A binder for this site on the GSKIP domain-containing protein from Flavobacteriales has to handle mixed chemistry: aromatic and aliphatic side chains lie among charged groups, amides and loop backbone. Covering the nonpolar parts can pay, but any polar group taken out of water needs a new partner. All structures and binding outcomes here are computed, not measured.

Target sequence: MRWIENIPNKNFTINVYRHQEHYILKFEAGPMEQTYKIPMGLRPDLEAATQILTPEFLEEVRLQFNSMYLSLKKELDKS

Starting design, an 84-residue minibinder: SSEIVRRLRRLMEQQVNFFRSLVSEETEDEELEEELVEAAEEAAEEIFESVARIADRMSARNAERALSDAMFPPFYELTSLAEQ

The predicted pose of the binder on its target:
């Protein structure tokens, strides 16, 4: 897997990789990660792949991380 | 190195921003939100300084993991206060 770049964001880490016939978008927030493996058949170059990173998509990622965190916390609270 | 320290500060700031967004979803009490964020910032800054002091003895990856791991328990405790 080859690292390509970091994309600045206020709320989480965004790294772009290339692996075989995919672009990999990896998001990290606290104890959680989201990884999206995008076939080059759908997005043939880096610019096309990173066009996915719209404000709307990034807001969805943030909300998903918040939900993931609260779900984890709910289970951790049971001890 | 100064590059590792800059990466650690950026990571700390990202984690605090994530915490704010999480607390903002859990409560509409803006005064409580600001109190919790301030507490999180104080804890995070203290942890950042501790890790930054020894960062030259670690890989960047290990230093970032140490920072993230250390911030999780105090942030977890503060999030519980937002749910009340």
């Amino acid at each position: 897997m080859r690292w390509i770049e970091n994309i600045p964001n206020k709320n989480f880490t965004i790294n772009v990789y290339r692996h075989q016939e995919h672009y990999i978008l990896k998001f990290e927030a606290g104890p959680m990660e989201q990884t999206y493996k995008i076939p080059m058949g759908l997005r043939p170059d880096l610019e096309a792949a990173t066009q996915i990173l719209t404000p709307e998509f990034l807001e969805e990622v943030r909300l998903q991380f918040n939900s993931m965190y609260l779900s984890l916390k709910k289970e951790l609270d049971k001890s | 190195s100064s590059e590792i320290v800059r990466r650690l500060r950026r990571l700390m700031e990202q984690q605090v921003n994530f915490f704010r967004s999480l607390v903002s979803e859990e409560t509409e009490d803006e005064e409580l939100e600001e109190e919790l964020v301030e507490a999180a910032e104080e804890a995070a800054e203290e942890i950042f300084e501790s890790v930054a002091r020894i960062a030259d003895r670690m890989s960047a990856r290990n230093a970032e993991r140490a920072l993230s791991d250390a911030m999780f328990p105090p942030f977890y405790e503060l999030t519980s206060l937002a749910e009340q």

The binder meets the target with helices 1 and 3. The starting design is the first running best, and each design is made from, and compared with, the running best at that point.

Phe75Met, in helix 3, leaves predicted affinity about where it was. Either side chain only grazes target Tyr69, so the ring appears to contribute little. Phe75 stays.

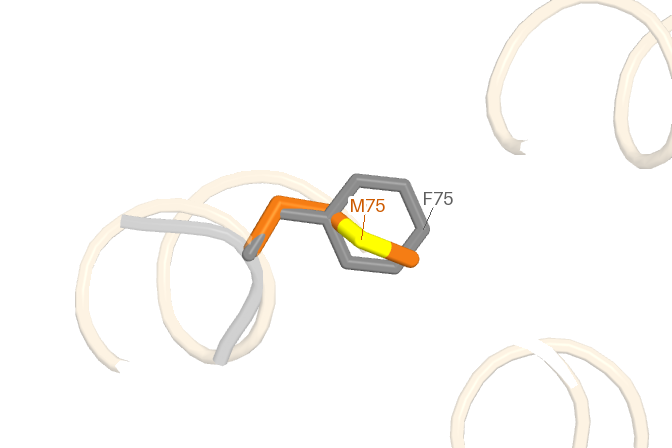
Phe75Met, with no target residue near enough to draw; close-ups show the old side chain in gray, the new in orange and target residues in blue. Each close-up shows one of several predicted models, with close polar atoms joined by dashes; a bond that most other predictions lack is treated as absent in the text.

Phe18Asn in helix 1 with Thr79Trp in helix 3 is expected to be a weaker binder. Phe18 lies against target Ala29, Met32, Phe65, Asn66 and Tyr69, and Thr79 against Tyr69 and Lys73. The variant cannot be placed reliably; lost nonpolar packing, added bulk or both could be responsible.

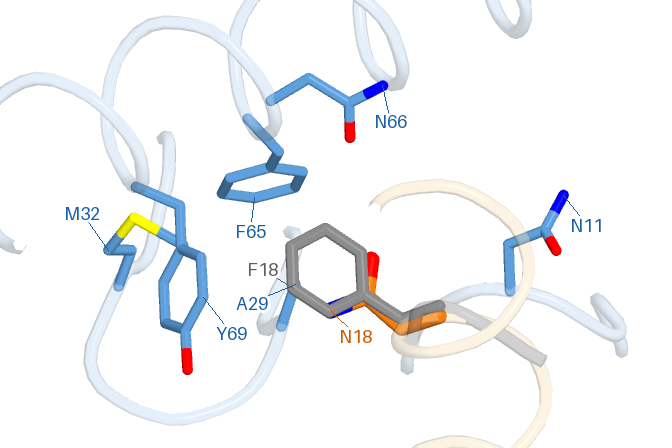
Phe18Asn among target Ala29, Met32, Phe65, Asn66 and Tyr69.

Tyr76Met with Ser80Glu, both in helix 3, is neither favored nor disfavored by the calculation. Methionine keeps the tyrosine's packing on target Lys73 and Leu76, loses its hydrogen bond to Asp77 and adds a backbone hydrogen bond with Tyr69. Glu80 replaces a hydrogen bond to Lys73 with a salt bridge, but sits near the like-charged Asp77. Gains and losses may cancel, and neither change is kept.

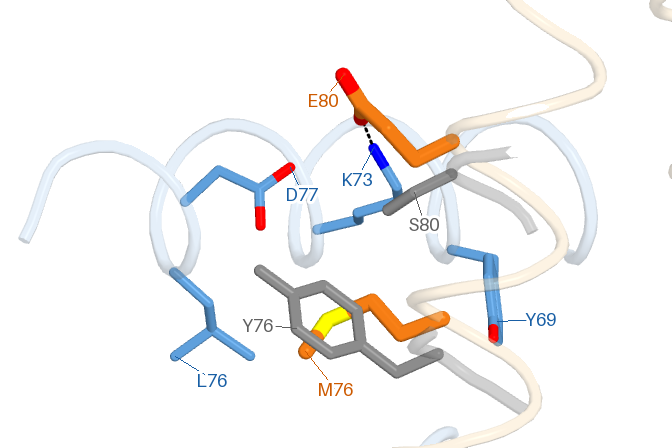
Tyr76Met and Ser80Glu beside target Tyr69, Lys73, Leu76 and Asp77.

Leu22Glu, in helix 1, is predicted to destabilize the complex. Leucine rests on target Asn66, Tyr69 and Leu70, while the glutamate version has no dependable pose. A carboxylate probably pays too much to leave water for this largely nonpolar patch.

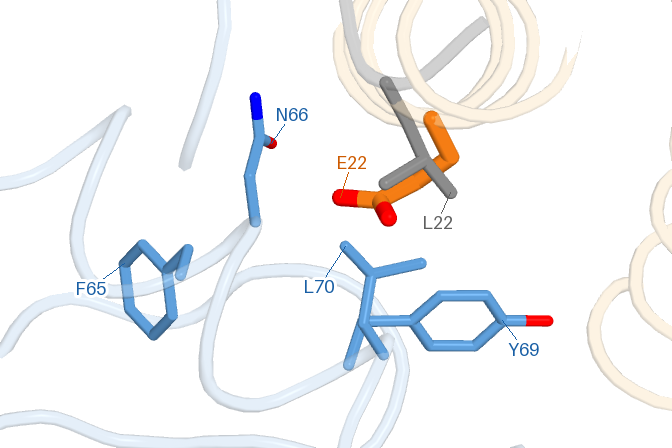
Leu22Glu facing target Phe65, Asn66, Tyr69 and Leu70.

With Phe18Tyr, expected affinity hardly moves. The ring still packs on target Met32 and Phe65, and hydrogen bonds to Asn66 and the backbone of Phe65 and Asn66 take the place of its other packing. The hydroxyl seems to be accommodated without profit, so Phe18 remains.

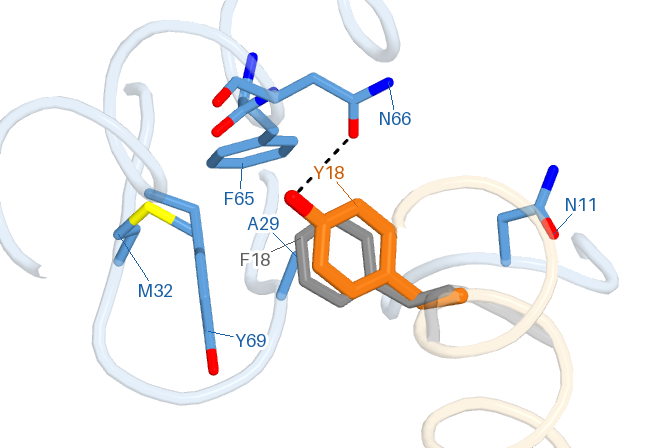
Phe18Tyr with target Ala29, Met32, Phe65, Asn66 and Tyr69.

Gln14Thr, in helix 1, is expected to enhance affinity. Glutamine hydrogen-bonds to target Thr13 and the backbone of Asn9 and Phe12, and packs on Lys10 and Phe12. Threonine simply packs on Asn11 and Phe12, while binder Asn17 gains a backbone hydrogen bond with Asn11. The shorter side chain may let this loop settle against the helix. This becomes the running best.

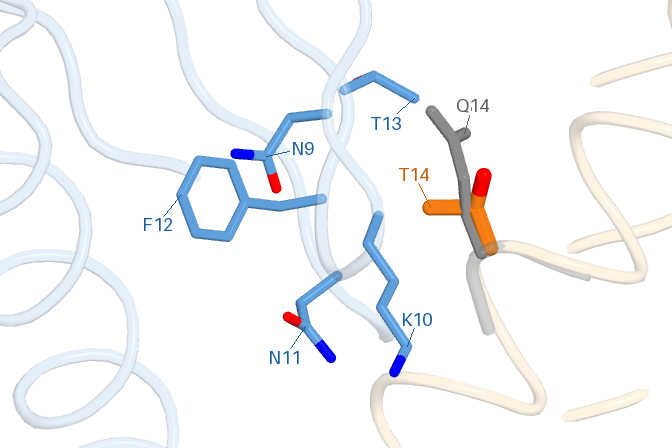
Gln14Thr next to target Asn9, Lys10, Asn11, Phe12 and Thr13.

Thr14Asp makes the binder less likely to bind, by the model, and leaves its placement uncertain. Aspartate is also short, but it puts a charge where threonine packs against target Asn11 and Phe12, which suggests that small size is not enough.

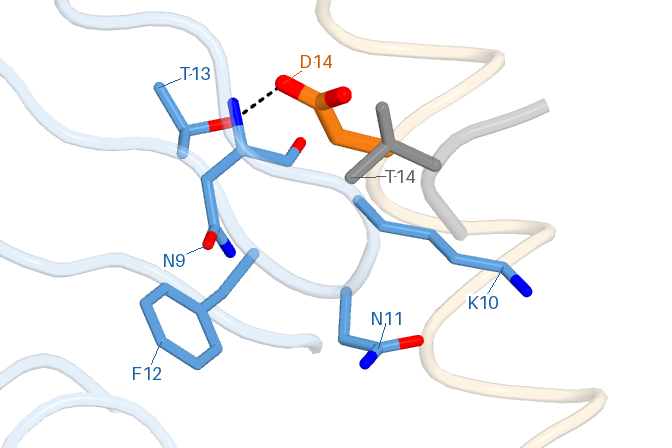
Thr14Asp beside the target stretch from Asn9 to Thr13.

Ser21Glu in helix 1 with Phe72Ile in helix 3 has little effect on predicted binding. In the running best, Ser21 hydrogen-bonds to target Arg62 and Asn66; glutamate only packs on Arg62. Isoleucine keeps the phenylalanine's contact with target Pro31 but loses Tyr69 and Leu76. The thinner contacts do not explain the level outcome, and the pair is set aside.

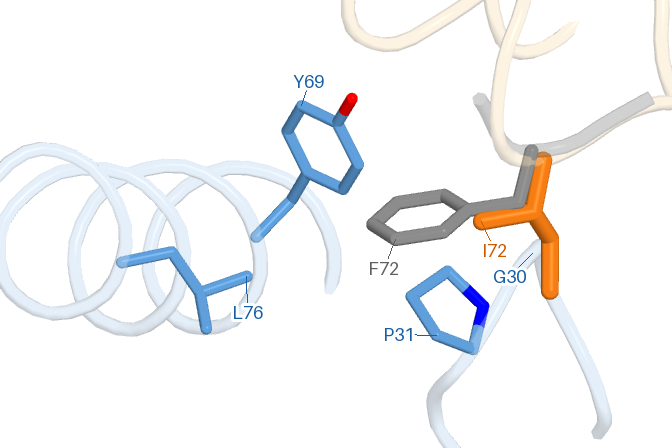
Phe72Ile near target Gly30, Pro31, Tyr69 and Leu76.

Ser21Phe is disfavored by the calculation. No well-defined complex emerges, but a phenyl ring cannot make serine's hydrogen bonds to target Arg62 and Asn66, and it may crowd that polar spot.

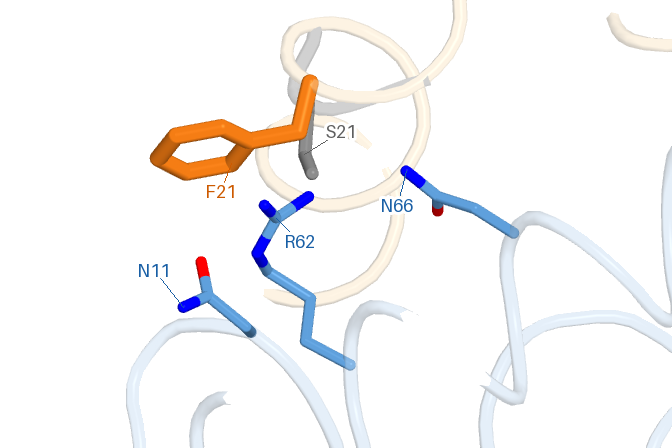
Ser21Phe with target Asn11, Arg62 and Asn66.

Phe18His with Thr79Ser is expected to reduce affinity. Of the phenylalanine's contacts with target Ala29, Gly30, Met32, Phe65 and Tyr69, histidine retains only Ala29. Serine keeps threonine's hydrogen bond and packing with Tyr69 but no longer rests on Lys73. Both give up nonpolar surface, a plausible cause, though their shares cannot be separated.

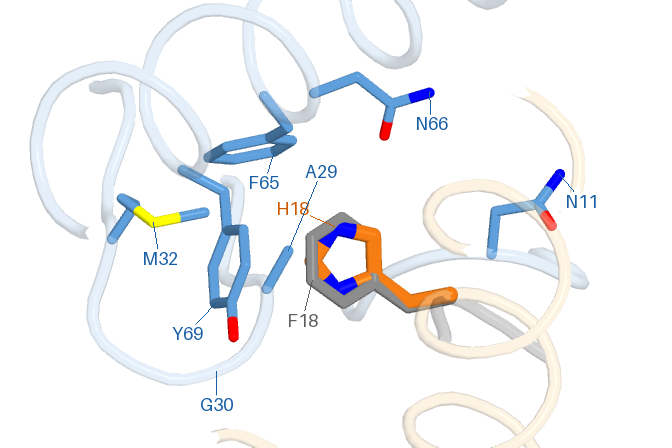
Phe18His among target Ala29, Gly30, Met32, Phe65 and Tyr69.

Met71Leu, in helix 3, is about as likely to bind as the running best, by the model. Neither residue touches the target consistently. Binder Leu22 loses contact with target Leu70, and binder Thr79 its hydrogen bond to Tyr69, at no evident cost. Met71 stays.

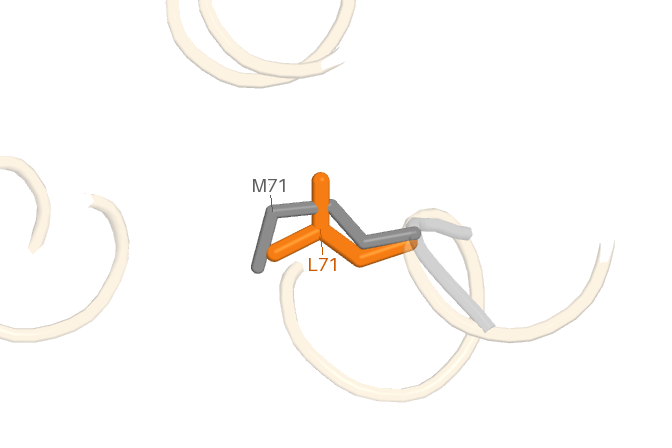
Met71Leu, with no target residue close enough to show.

Phe18Asp is expected to be a much weaker binder, and the model finds no convincing way to seat it. The change removes the ring from target Ala29, Met32, Phe65 and Tyr69 and offers them a charge instead. Since tyrosine is tolerated here, the likely need is for a large side chain with ample nonpolar surface.

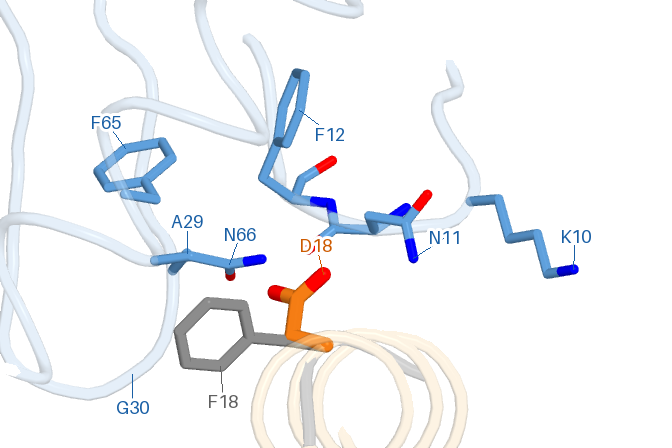
Phe18Asp laid onto the earlier design's pose, near target Phe12, Ala29, Gly30, Phe65 and Asn66.

For Ser21Trp, the prediction is a less stable complex, with an unresolved pose. Serine's hydrogen bonds to target Arg62 and Asn66 are forfeited, but the design carrying flexible Glu21 loses them too and holds level. Rigid aromatic bulk is therefore the more likely problem.

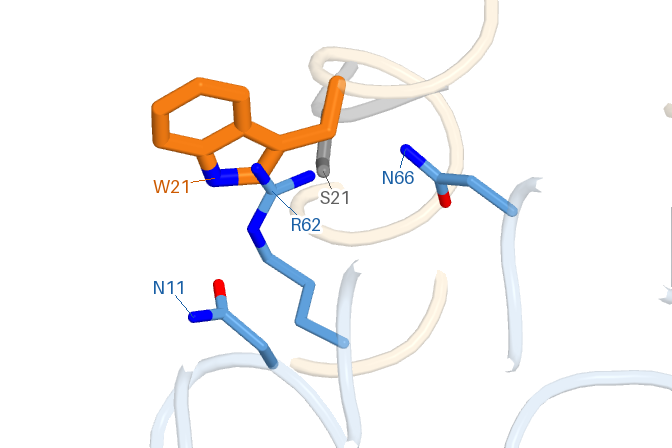
Ser21Trp beside target Asn11, Arg62 and Asn66.

Tyr76Asp is expected to reduce affinity. Aspartate gains a salt bridge to target Lys73 and a backbone hydrogen bond with Tyr69, but abandons the packing on Lys73 and Leu76 and faces Asp77 with a like charge. Binder Glu83 also loses its own salt bridge to Lys73. The new ion pair apparently cannot make up for packing that both tyrosine and methionine supply.

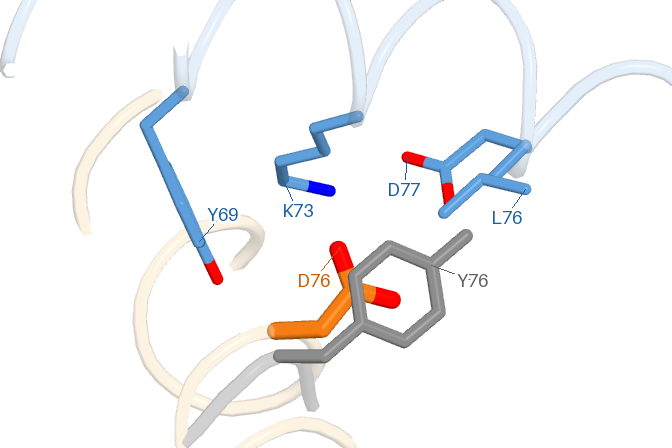
Tyr76Asp with target Tyr69, Lys73, Leu76 and Asp77.

Phe75Met with Thr79Val is strongly favored by the calculation. Met75 again only brushes target Tyr69. Valine has threonine's shape with a methyl for the hydroxyl, so it drops the hydrogen bond to Tyr69 while still packing on Tyr69 and Lys73. Binder Tyr76 gains a hydrogen bond to the backbone of target Asp77, and binder Gln15 loses one to Gly30. Phe75Met alone was neutral in the starting design, which points to valine, perhaps because a nonpolar group is cheaper to bury here. Both changes enter the running best.

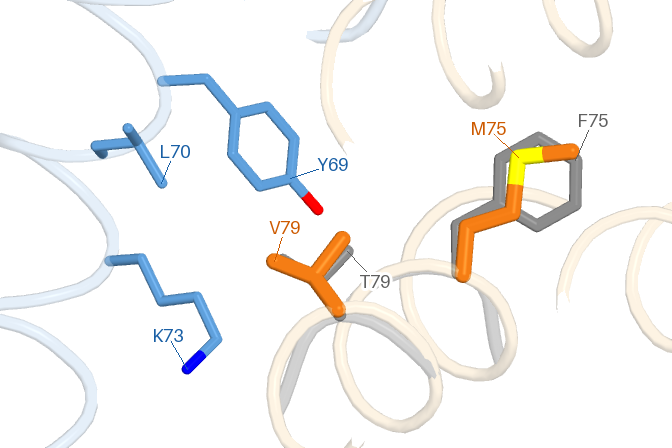
Thr79Val and Phe75Met, shown with target Tyr69, Leu70 and Lys73.

Glu26Val, in helix 1, is predicted to stabilize the complex. Both residues pack on target Leu70, but valine does so without bringing a carboxylate, which probably suits the leucine better. The gain comes even though binder Glu25 loses its salt bridge to target Arg62. Val26 is carried forward.

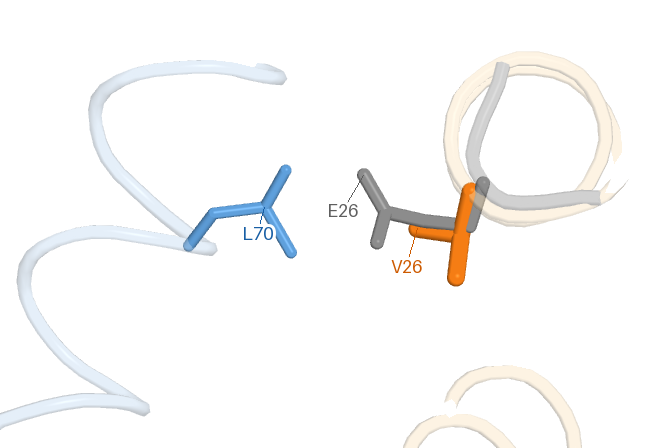
Glu26Val against target Leu70.

Thr14Gln, restoring the original residue, is expected to be a weaker binder. Glutamine recovers its hydrogen bonds to target Thr13 and the backbone of Asn9 and Phe12, but gives up threonine's packing on Asn11. This agrees with the earlier comparison: compact packing seems worth more here than hydrogen bonds from a flexible side chain.

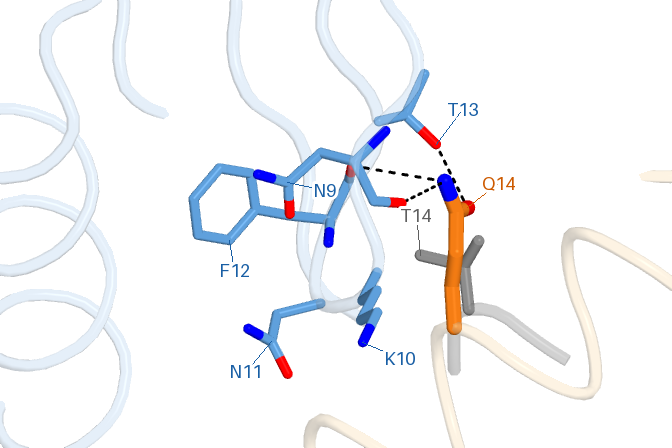
Thr14Gln alongside target Asn9, Lys10, Asn11, Phe12 and Thr13.

The best design overall carries Gln14Thr, Glu26Val, Phe75Met and Thr79Val. It is expected to be a much stronger binder than the starting design, and its interface is modelled with confidence.

Final sequence: SSEIVRRLRRLMETQVNFFRSLVSEVTEDEELEEELVEAAEEAAEEIFESVARIADRMSARNAERALSDAMFPPMYELVSLAEQ

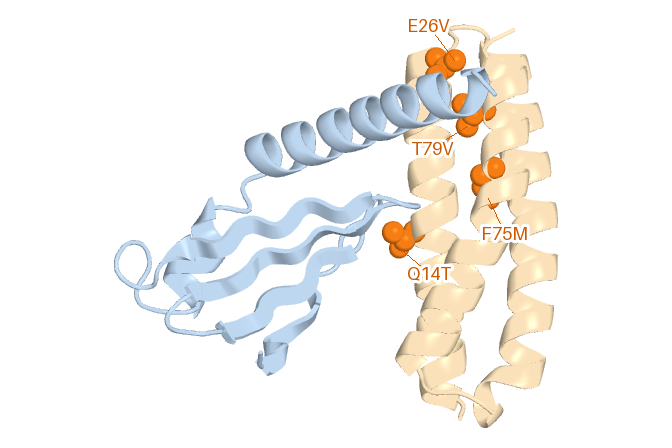
The final complex, with the target in pale blue, the binder in pale orange and side chains that differ from the start as orange spheres.

For this target, the predictions favor a nonpolar center with polar contacts around it. On binder helix 1, that means a large aromatic at 18 against target Met32, Phe65 and Tyr69, leucine at 22 and valine at 26 over Leu70, and compact, uncharged threonine at 14 against Asn11 and Phe12. Serine suits position 21, beside target Arg62 and Asn66. On helix 3, they favor valine at 79 and a side chain at 76 long enough to pack on target Lys73 and Leu76. Binder Phe72 covers target Pro31, and binder Ser80 and Glu83 give Lys73 polar partners, while positions 71 and 75 appear to matter little.

The calculations disfavor carboxylates at binder positions 14, 18, 22 and 76, and aromatic rings at 21. They also argue against trading close packing for an extra hydrogen bond or salt bridge.